The target was an acyl-CoA thioester hydrolase from Bacteroidota, or possibly one domain of it, with the sequence: MKDYAFEIEMKVRDYECDLQGVVNNSNYQHYMEHARHEFLETTGTSFSALHDQGIDVMVSRIDISYKHSLRGSDRFVVQVAYQREGIKLVFFEDIYKLPENILCAKGRIEAICLQNGKLTRGELFETIFINKIEKKQE

The starting design was a helical minibinder of 85 residues: NRAAIRAVEEAVKAGIAIIMEALKDPNLSPSQRQQLLDLLVEKGQELFDALHDLEENGADPGDAMAEVLDIIDAITADVKRIMSQ

The site on the target combined strand residues, including Ser60, Arg61, Lys88 and Ile112, with loops at Gly86–Ile87 and Gly117–Arg121. The starting binder engaged it mainly through helix 2. At one end, Gln34 hydrogen bonded to the backbone of target Ser60, and Asp38 formed a salt bridge with target Arg61. Binder residues Leu40, Val41, Gln45 and Phe48 covered the middle of the site, and Glu55 paired with target Arg121 at the other end. From helix 1, Ile16 rested against target Leu119.

All structures and effects on binding described here were computed rather than measured, and reflect a model's assessment of the predicted interface. Each mutant was made from the best design so far and compared with it.

## Mutant 1: position 48

Changing phenylalanine 48 to tyrosine in helix 2 gave a poorer predicted binder. The ring still lay against target Ile87, Leu119, Thr120 and Arg121, and it gained a hydrogen bond to the Leu119 backbone. That bond may not have repaid the cost of removing water from the new hydroxyl.

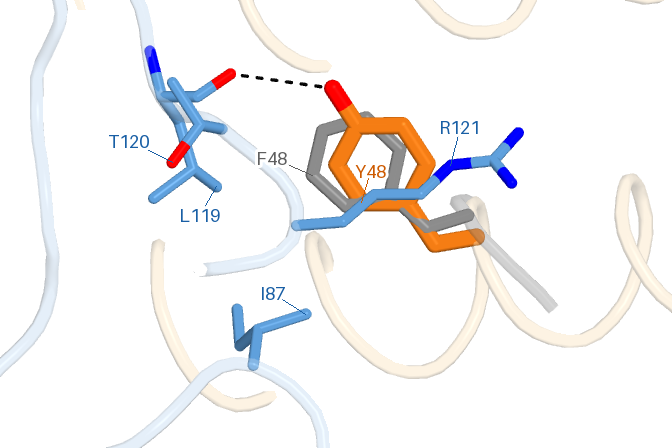
Phenylalanine 48 to tyrosine, with the old side chain in gray, the new one in orange, and target Ile87, Leu119, Thr120 and Arg121 in blue. Dashes in these pictures mark polar contacts in a single prediction; some don't hold up in repeat predictions, and the text doesn't count them.

## Mutant 2: position 16

Predicted affinity rose with the change of isoleucine 16 to leucine in helix 1. Both isomers touched target Leu119, but binder Leu51 now also packed against target Arg121. Leucine branches farther from the backbone, which may have let the helices settle better against this loop. The replacement was carried forward.

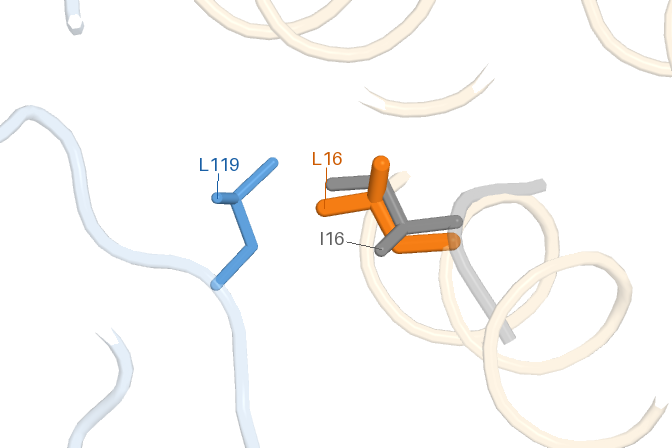
Isoleucine 16 to leucine, beside target Leu119.

## Mutant 3: position 38

Aspartate 38 to tryptophan, in helix 2, was strongly disfavored by the calculation. The salt bridge to target Arg61 disappeared, and although tryptophan hydrogen bonded to the backbone of target Ser60, binder Gln34 lost its own bond there. A bulky neutral ring appeared to be a poor exchange for the charge pair.

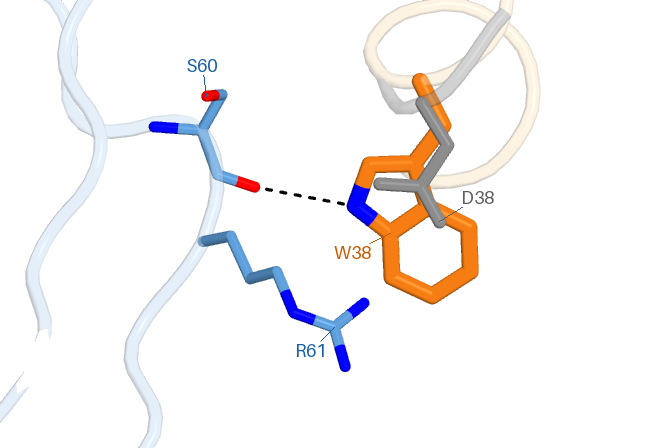
Aspartate 38 to tryptophan, with target Ser60 and Arg61.

## Mutant 4: position 45

The change of glutamine 45 to isoleucine, midway along helix 2, came out far behind in the prediction. Glutamine had lain against target Gly86 and hydrogen bonded to the Ile87 backbone, whereas the nonpolar isoleucine only packed against Ile87. Binder Val41 also lost contact with target Ile112, as did binder Leu51 with target Arg121, suggesting that the amide helped position the whole helix.

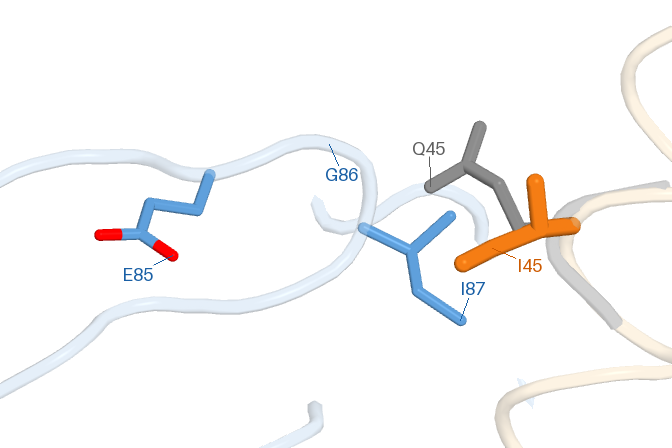
Glutamine 45 to isoleucine, near target Glu85, Gly86 and Ile87.

## Mutant 5: position 38

On changing aspartate 38 to asparagine, predicted affinity fell steeply. Asparagine only grazed target Ser60, and the salt bridge with target Arg61 was gone. Because asparagine is almost the same size as aspartate, this result pointed to the negative charge, which tryptophan had also removed, as the important feature.

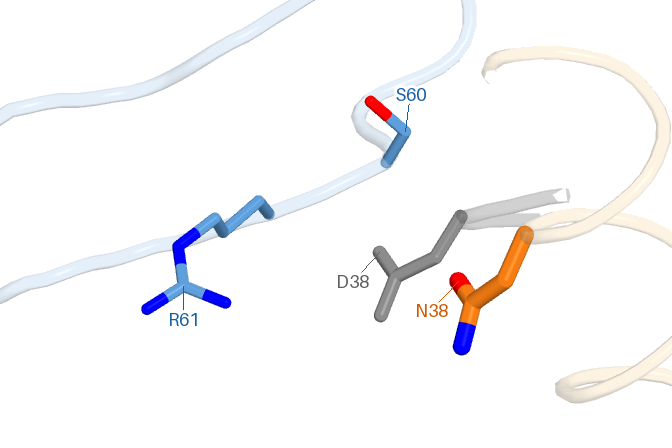
Aspartate 38 to asparagine, with target Ser60 and Arg61.

## Mutant 6: positions 16, 45 and 55

Leucine 16 to valine, glutamine 45 to serine and glutamate 55 to aspartate together produced a much poorer predicted binder. The old side chains had reached target Leu119, Gly86–Ile87 and Arg121, respectively, but the mutant could not be placed reliably on the target. Shortening all three may have loosened the fit to those partners, although the individual effects could not be separated.

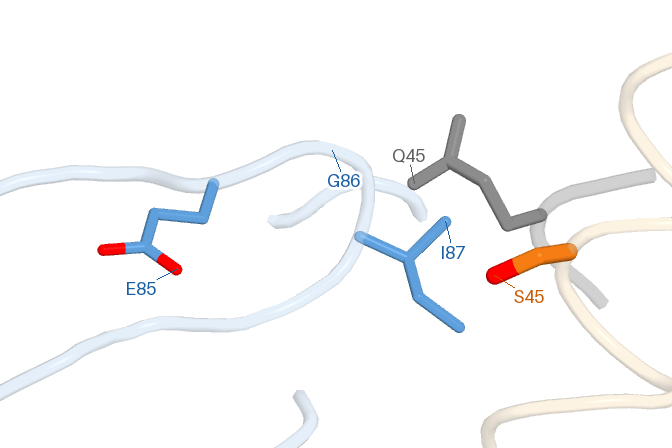
Glutamine 45 to serine, near target Glu85, Gly86 and Ile87.

## Mutant 7: positions 16, 20 and 45

Combining leucine 16 to isoleucine, methionine 20 to lysine and glutamine 45 to glutamate greatly decreased predicted affinity. The binding geometry became too uncertain to assign new contacts. Met20, in helix 1, had lightly brushed target Leu114 and Gly117, so lysine may have brought a charge near a nonpolar surface. Glutamate lacks the hydrogen bond donor that Gln45 could offer the target Ile87 backbone, and position 16 reverted to its less favored isomer. Any of these could have contributed.

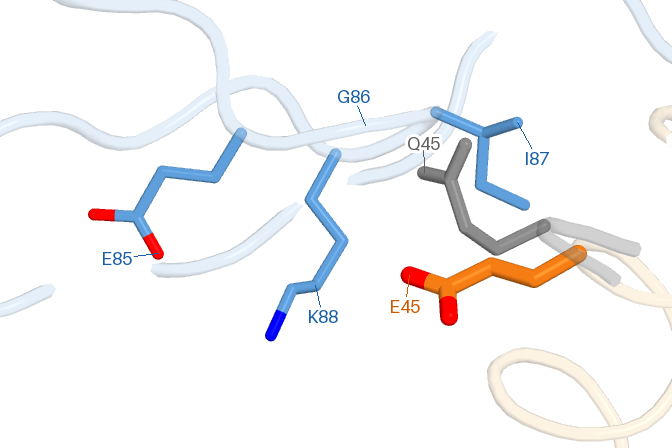
Glutamine 45 to glutamate, with target Glu85, Gly86, Ile87 and Lys88.

## Mutant 8: position 34

Glutamine 34 to methionine, in helix 2, was heavily disfavored by the calculation. The hydrogen bond to the target Ser60 backbone gave way to a glancing contact. Binder Asp38 also lost its salt bridge to target Arg61, and binder Gln45 no longer rested on target Gly86. The Gln34 amide therefore seemed to hold this end of the helix in register with the target strand.

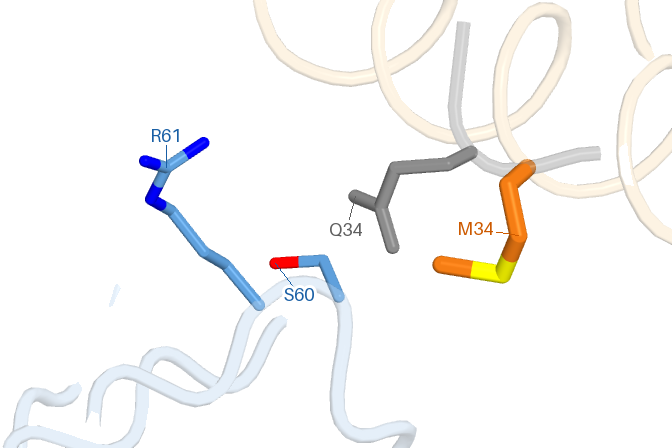
Glutamine 34 to methionine, beside target Ser60 and Arg61.

## Mutant 9: position 44

Glycine 44 to aspartate, also in helix 2, caused a large fall in predicted affinity. Glycine had made only marginal contact with target Ile87 and Leu119, and no dependable arrangement of the complex emerged for the mutant. The absence of a side chain probably allowed a close approach to these hydrophobic residues, where aspartate would add both bulk and charge.

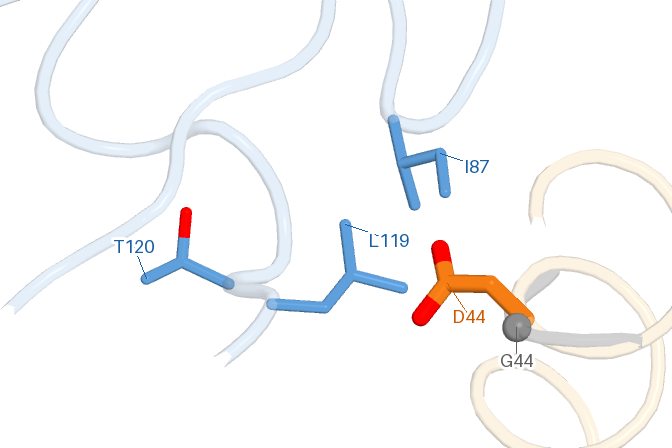
Glycine 44 to aspartate, superimposed on the earlier design's pose, with target Ile87, Leu119 and Thr120.

## Mutant 10: position 16

Made alone, leucine 16 to valine came out behind in the prediction. Valine retained the contact with target Leu119, but it is shorter and, like isoleucine, branches next to the backbone, so it may have fitted less closely. The loss was smaller than in mutant 6, implying that one or both of the other replacements had mattered there.

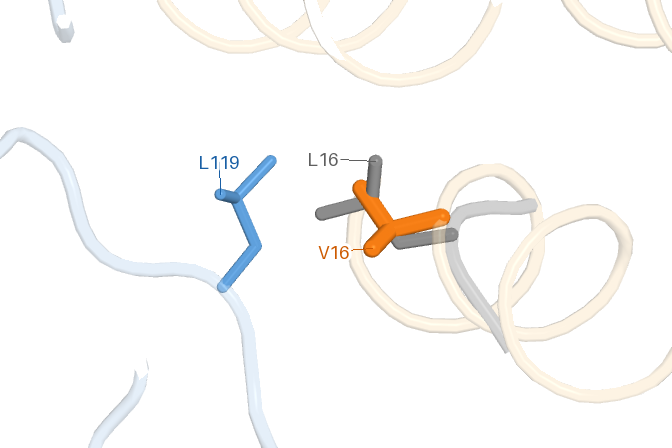
Leucine 16 to valine, beside target Leu119.

## Mutant 11: position 48

Phenylalanine 48 to tyrosine, now in the design containing Leu16, decreased predicted affinity sharply. Either ring packed against target Leu119, Thr120 and Arg121, and tyrosine again added a hydrogen bond to the Leu119 backbone. The hydroxyl was thus disfavored in both backgrounds, which showed that an extra hydrogen bond need not improve a modelled interface.

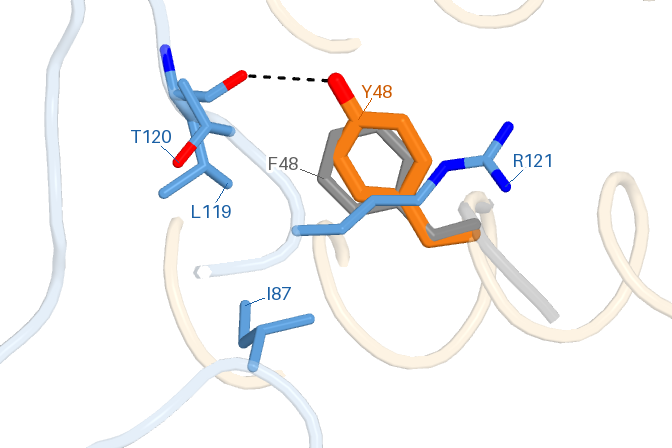
Phenylalanine 48 to tyrosine, among target Ile87, Leu119, Thr120 and Arg121.

## Mutant 12: position 52

Histidine 52 to asparagine, in helix 2, left predicted affinity essentially unchanged. Histidine had no persistent partner on the target, while asparagine hydrogen bonded to target Arg121. Such a bond may be worth little more than the bonds to water that it displaces. His52 was retained.

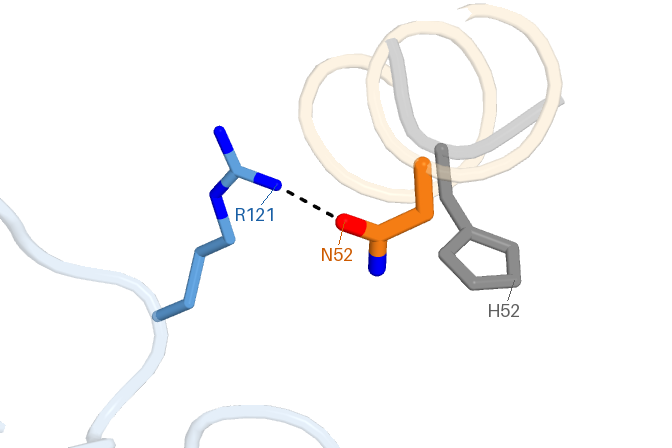
Histidine 52 to asparagine, near target Arg121.

## Mutant 13: position 13

The charge reversal of lysine 13 to glutamate, in helix 1, was favored by the calculation. Lysine had made no lasting contact with the target, but glutamate formed a salt bridge with target Lys118. A possible repulsion between like charges had apparently become an attraction. This mutant, with Glu13 and Leu16, became the best design so far.

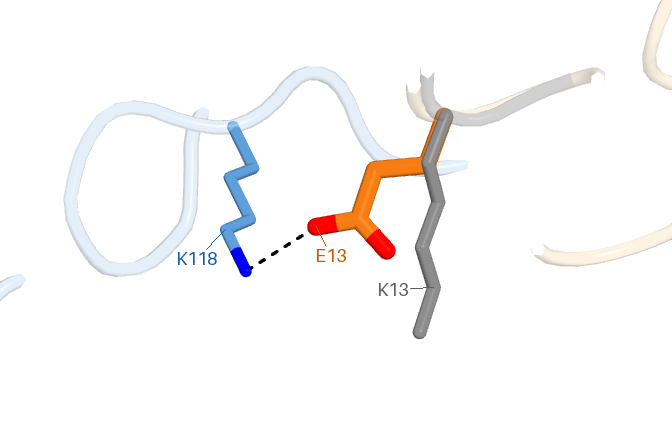
Lysine 13 to glutamate, beside target Lys118.

## Mutant 14: position 16

Leucine 16 to phenylalanine yielded a poorer predicted binder. Both residues lay against target Leu119, so the contacts alone did not explain the difference. Taken with isoleucine and valine, the result suggested that this position depended on side-chain shape more than on hydrophobic bulk.

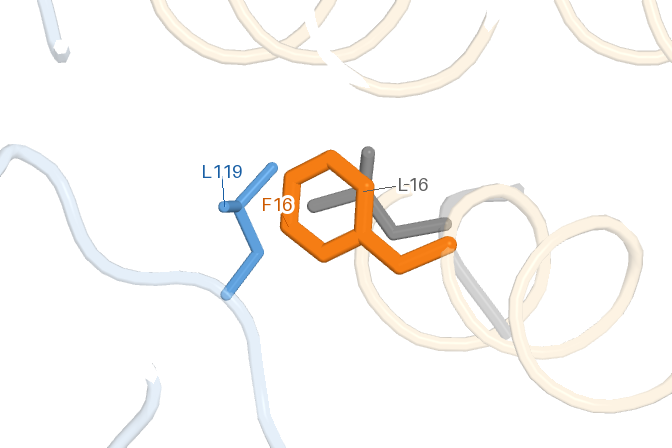
Leucine 16 to phenylalanine, next to target Leu119.

## Mutant 15: position 74

Alanine 74 to glutamate, in helix 3, came out about level in the prediction. Neither residue made sustained contact with the target, so the added charge probably lay too far from the interface to matter. The replacement was not kept.

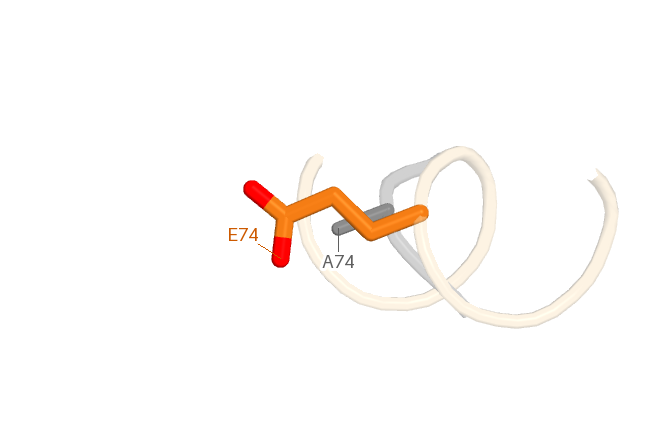
Alanine 74 to glutamate, with no target residue close enough to be drawn.

## Mutant 16: position 55

On changing glutamate 55 to leucine in helix 2, predicted affinity decreased. Leucine found no stable partner, and target Arg121 lost both its salt bridge to this position and its contact with binder Leu51. The arginine instead formed a salt bridge with binder Asp49 and a backbone hydrogen bond with binder Phe48, which may have compensated in part.

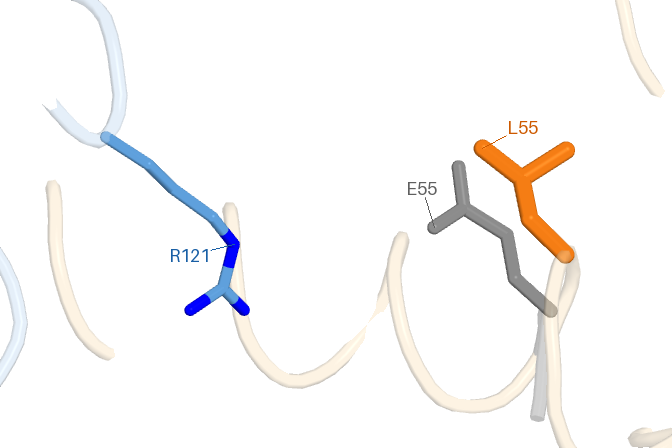
Glutamate 55 to leucine, near target Arg121.

## Mutant 17: positions 5, 50 and 69

Isoleucine 5 to aspartate, alanine 50 to isoleucine and leucine 69 to glutamate, in helices 1, 2 and 3 respectively, together gave a better predicted binder. None of these positions consistently touched the target before or after, so the contacts did not explain the gain. An indirect effect on the binder's fold or overall charge was possible, but no single replacement could be credited. All three were carried forward.

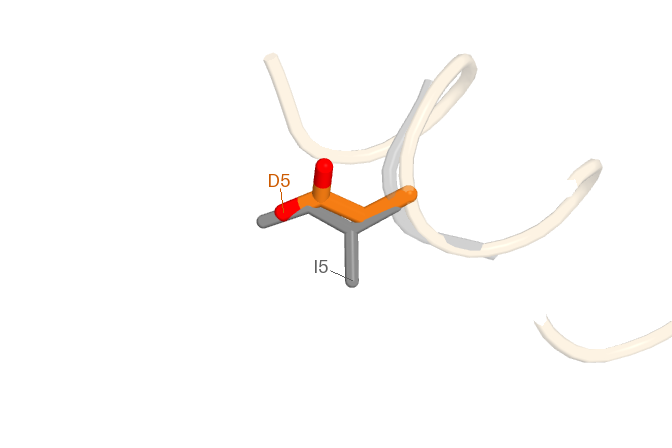
Isoleucine 5 to aspartate, with no target residue near enough to appear.

## Mutant 18: position 48

With phenylalanine 48 to isoleucine, predicted affinity fell markedly. Isoleucine still met target Ile87, Leu119 and Arg121 but no longer reached Thr120. Contacts also shifted along helix 2: binder Leu40 moved from target Leu119 to Ile112, while binder Val41 and Leu51 lost target Ile112 and Arg121, respectively. New packing of binder Leu37 against target Ser60, and of binder Gln45 against target Ile87, apparently did not make up for this. The flat ring may have been needed to seat the helix against the loop.

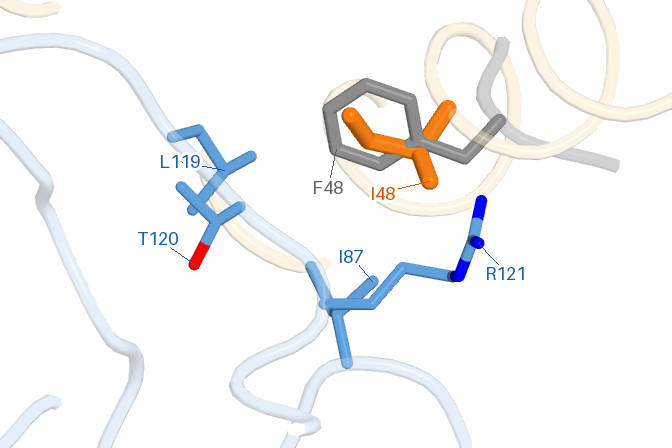
Phenylalanine 48 to isoleucine, with target Ile87, Leu119, Thr120 and Arg121.

## The final design and its interface

The best design overall was mutant 17: NRAADRAVEEAVEAGLAIIMEALKDPNLSPSQRQQLLDLLVEKGQELFDILHDLEENGADPGDAMAEVEDIIDAITADVKRIMSQ

It differed from the start by Asp5, Glu13, Leu16, Ile50 and Glu69. It was a far better predicted binder than the starting design, and its interface was modelled with confidence.

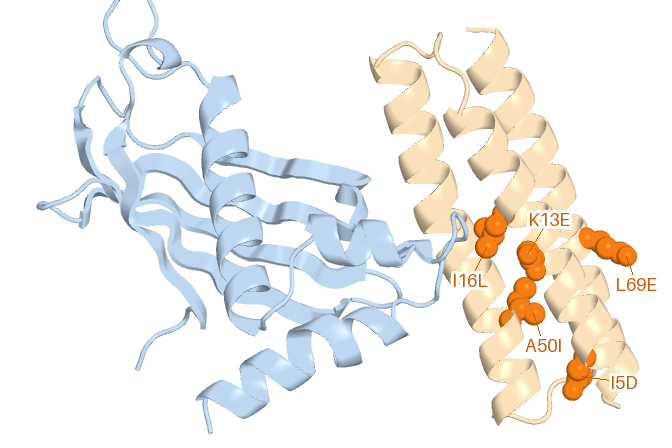
The whole final complex, with the target in pale blue, the binder in pale orange and the side chains that differ from the start as orange spheres.

The predictions favored a binder whose helix 2 carried glutamines at 34 and 45, bonding to the target backbone at Ser60 and Ile87, and acidic residues at 38 and 55, pairing with target Arg61 and Arg121. They preferred phenylalanine at 48 against the target's Leu119–Arg121 loop, and glycine over aspartate at 44. Binder Leu40, Val41 and Leu51 supplied further packing, although they were never varied. In helix 1, the favored residues were glutamate at 13, facing target Lys118, and leucine at 16, resting on target Leu119.

The changes to avoid, by the same predictions, were removing the charge at binder position 38 or 55, exchanging either glutamine for a nonpolar residue, and adding a charged side chain at 44. Even similar residues were disfavored at the packing positions, namely tyrosine or isoleucine at 48 and isoleucine, valine or phenylalanine at 16.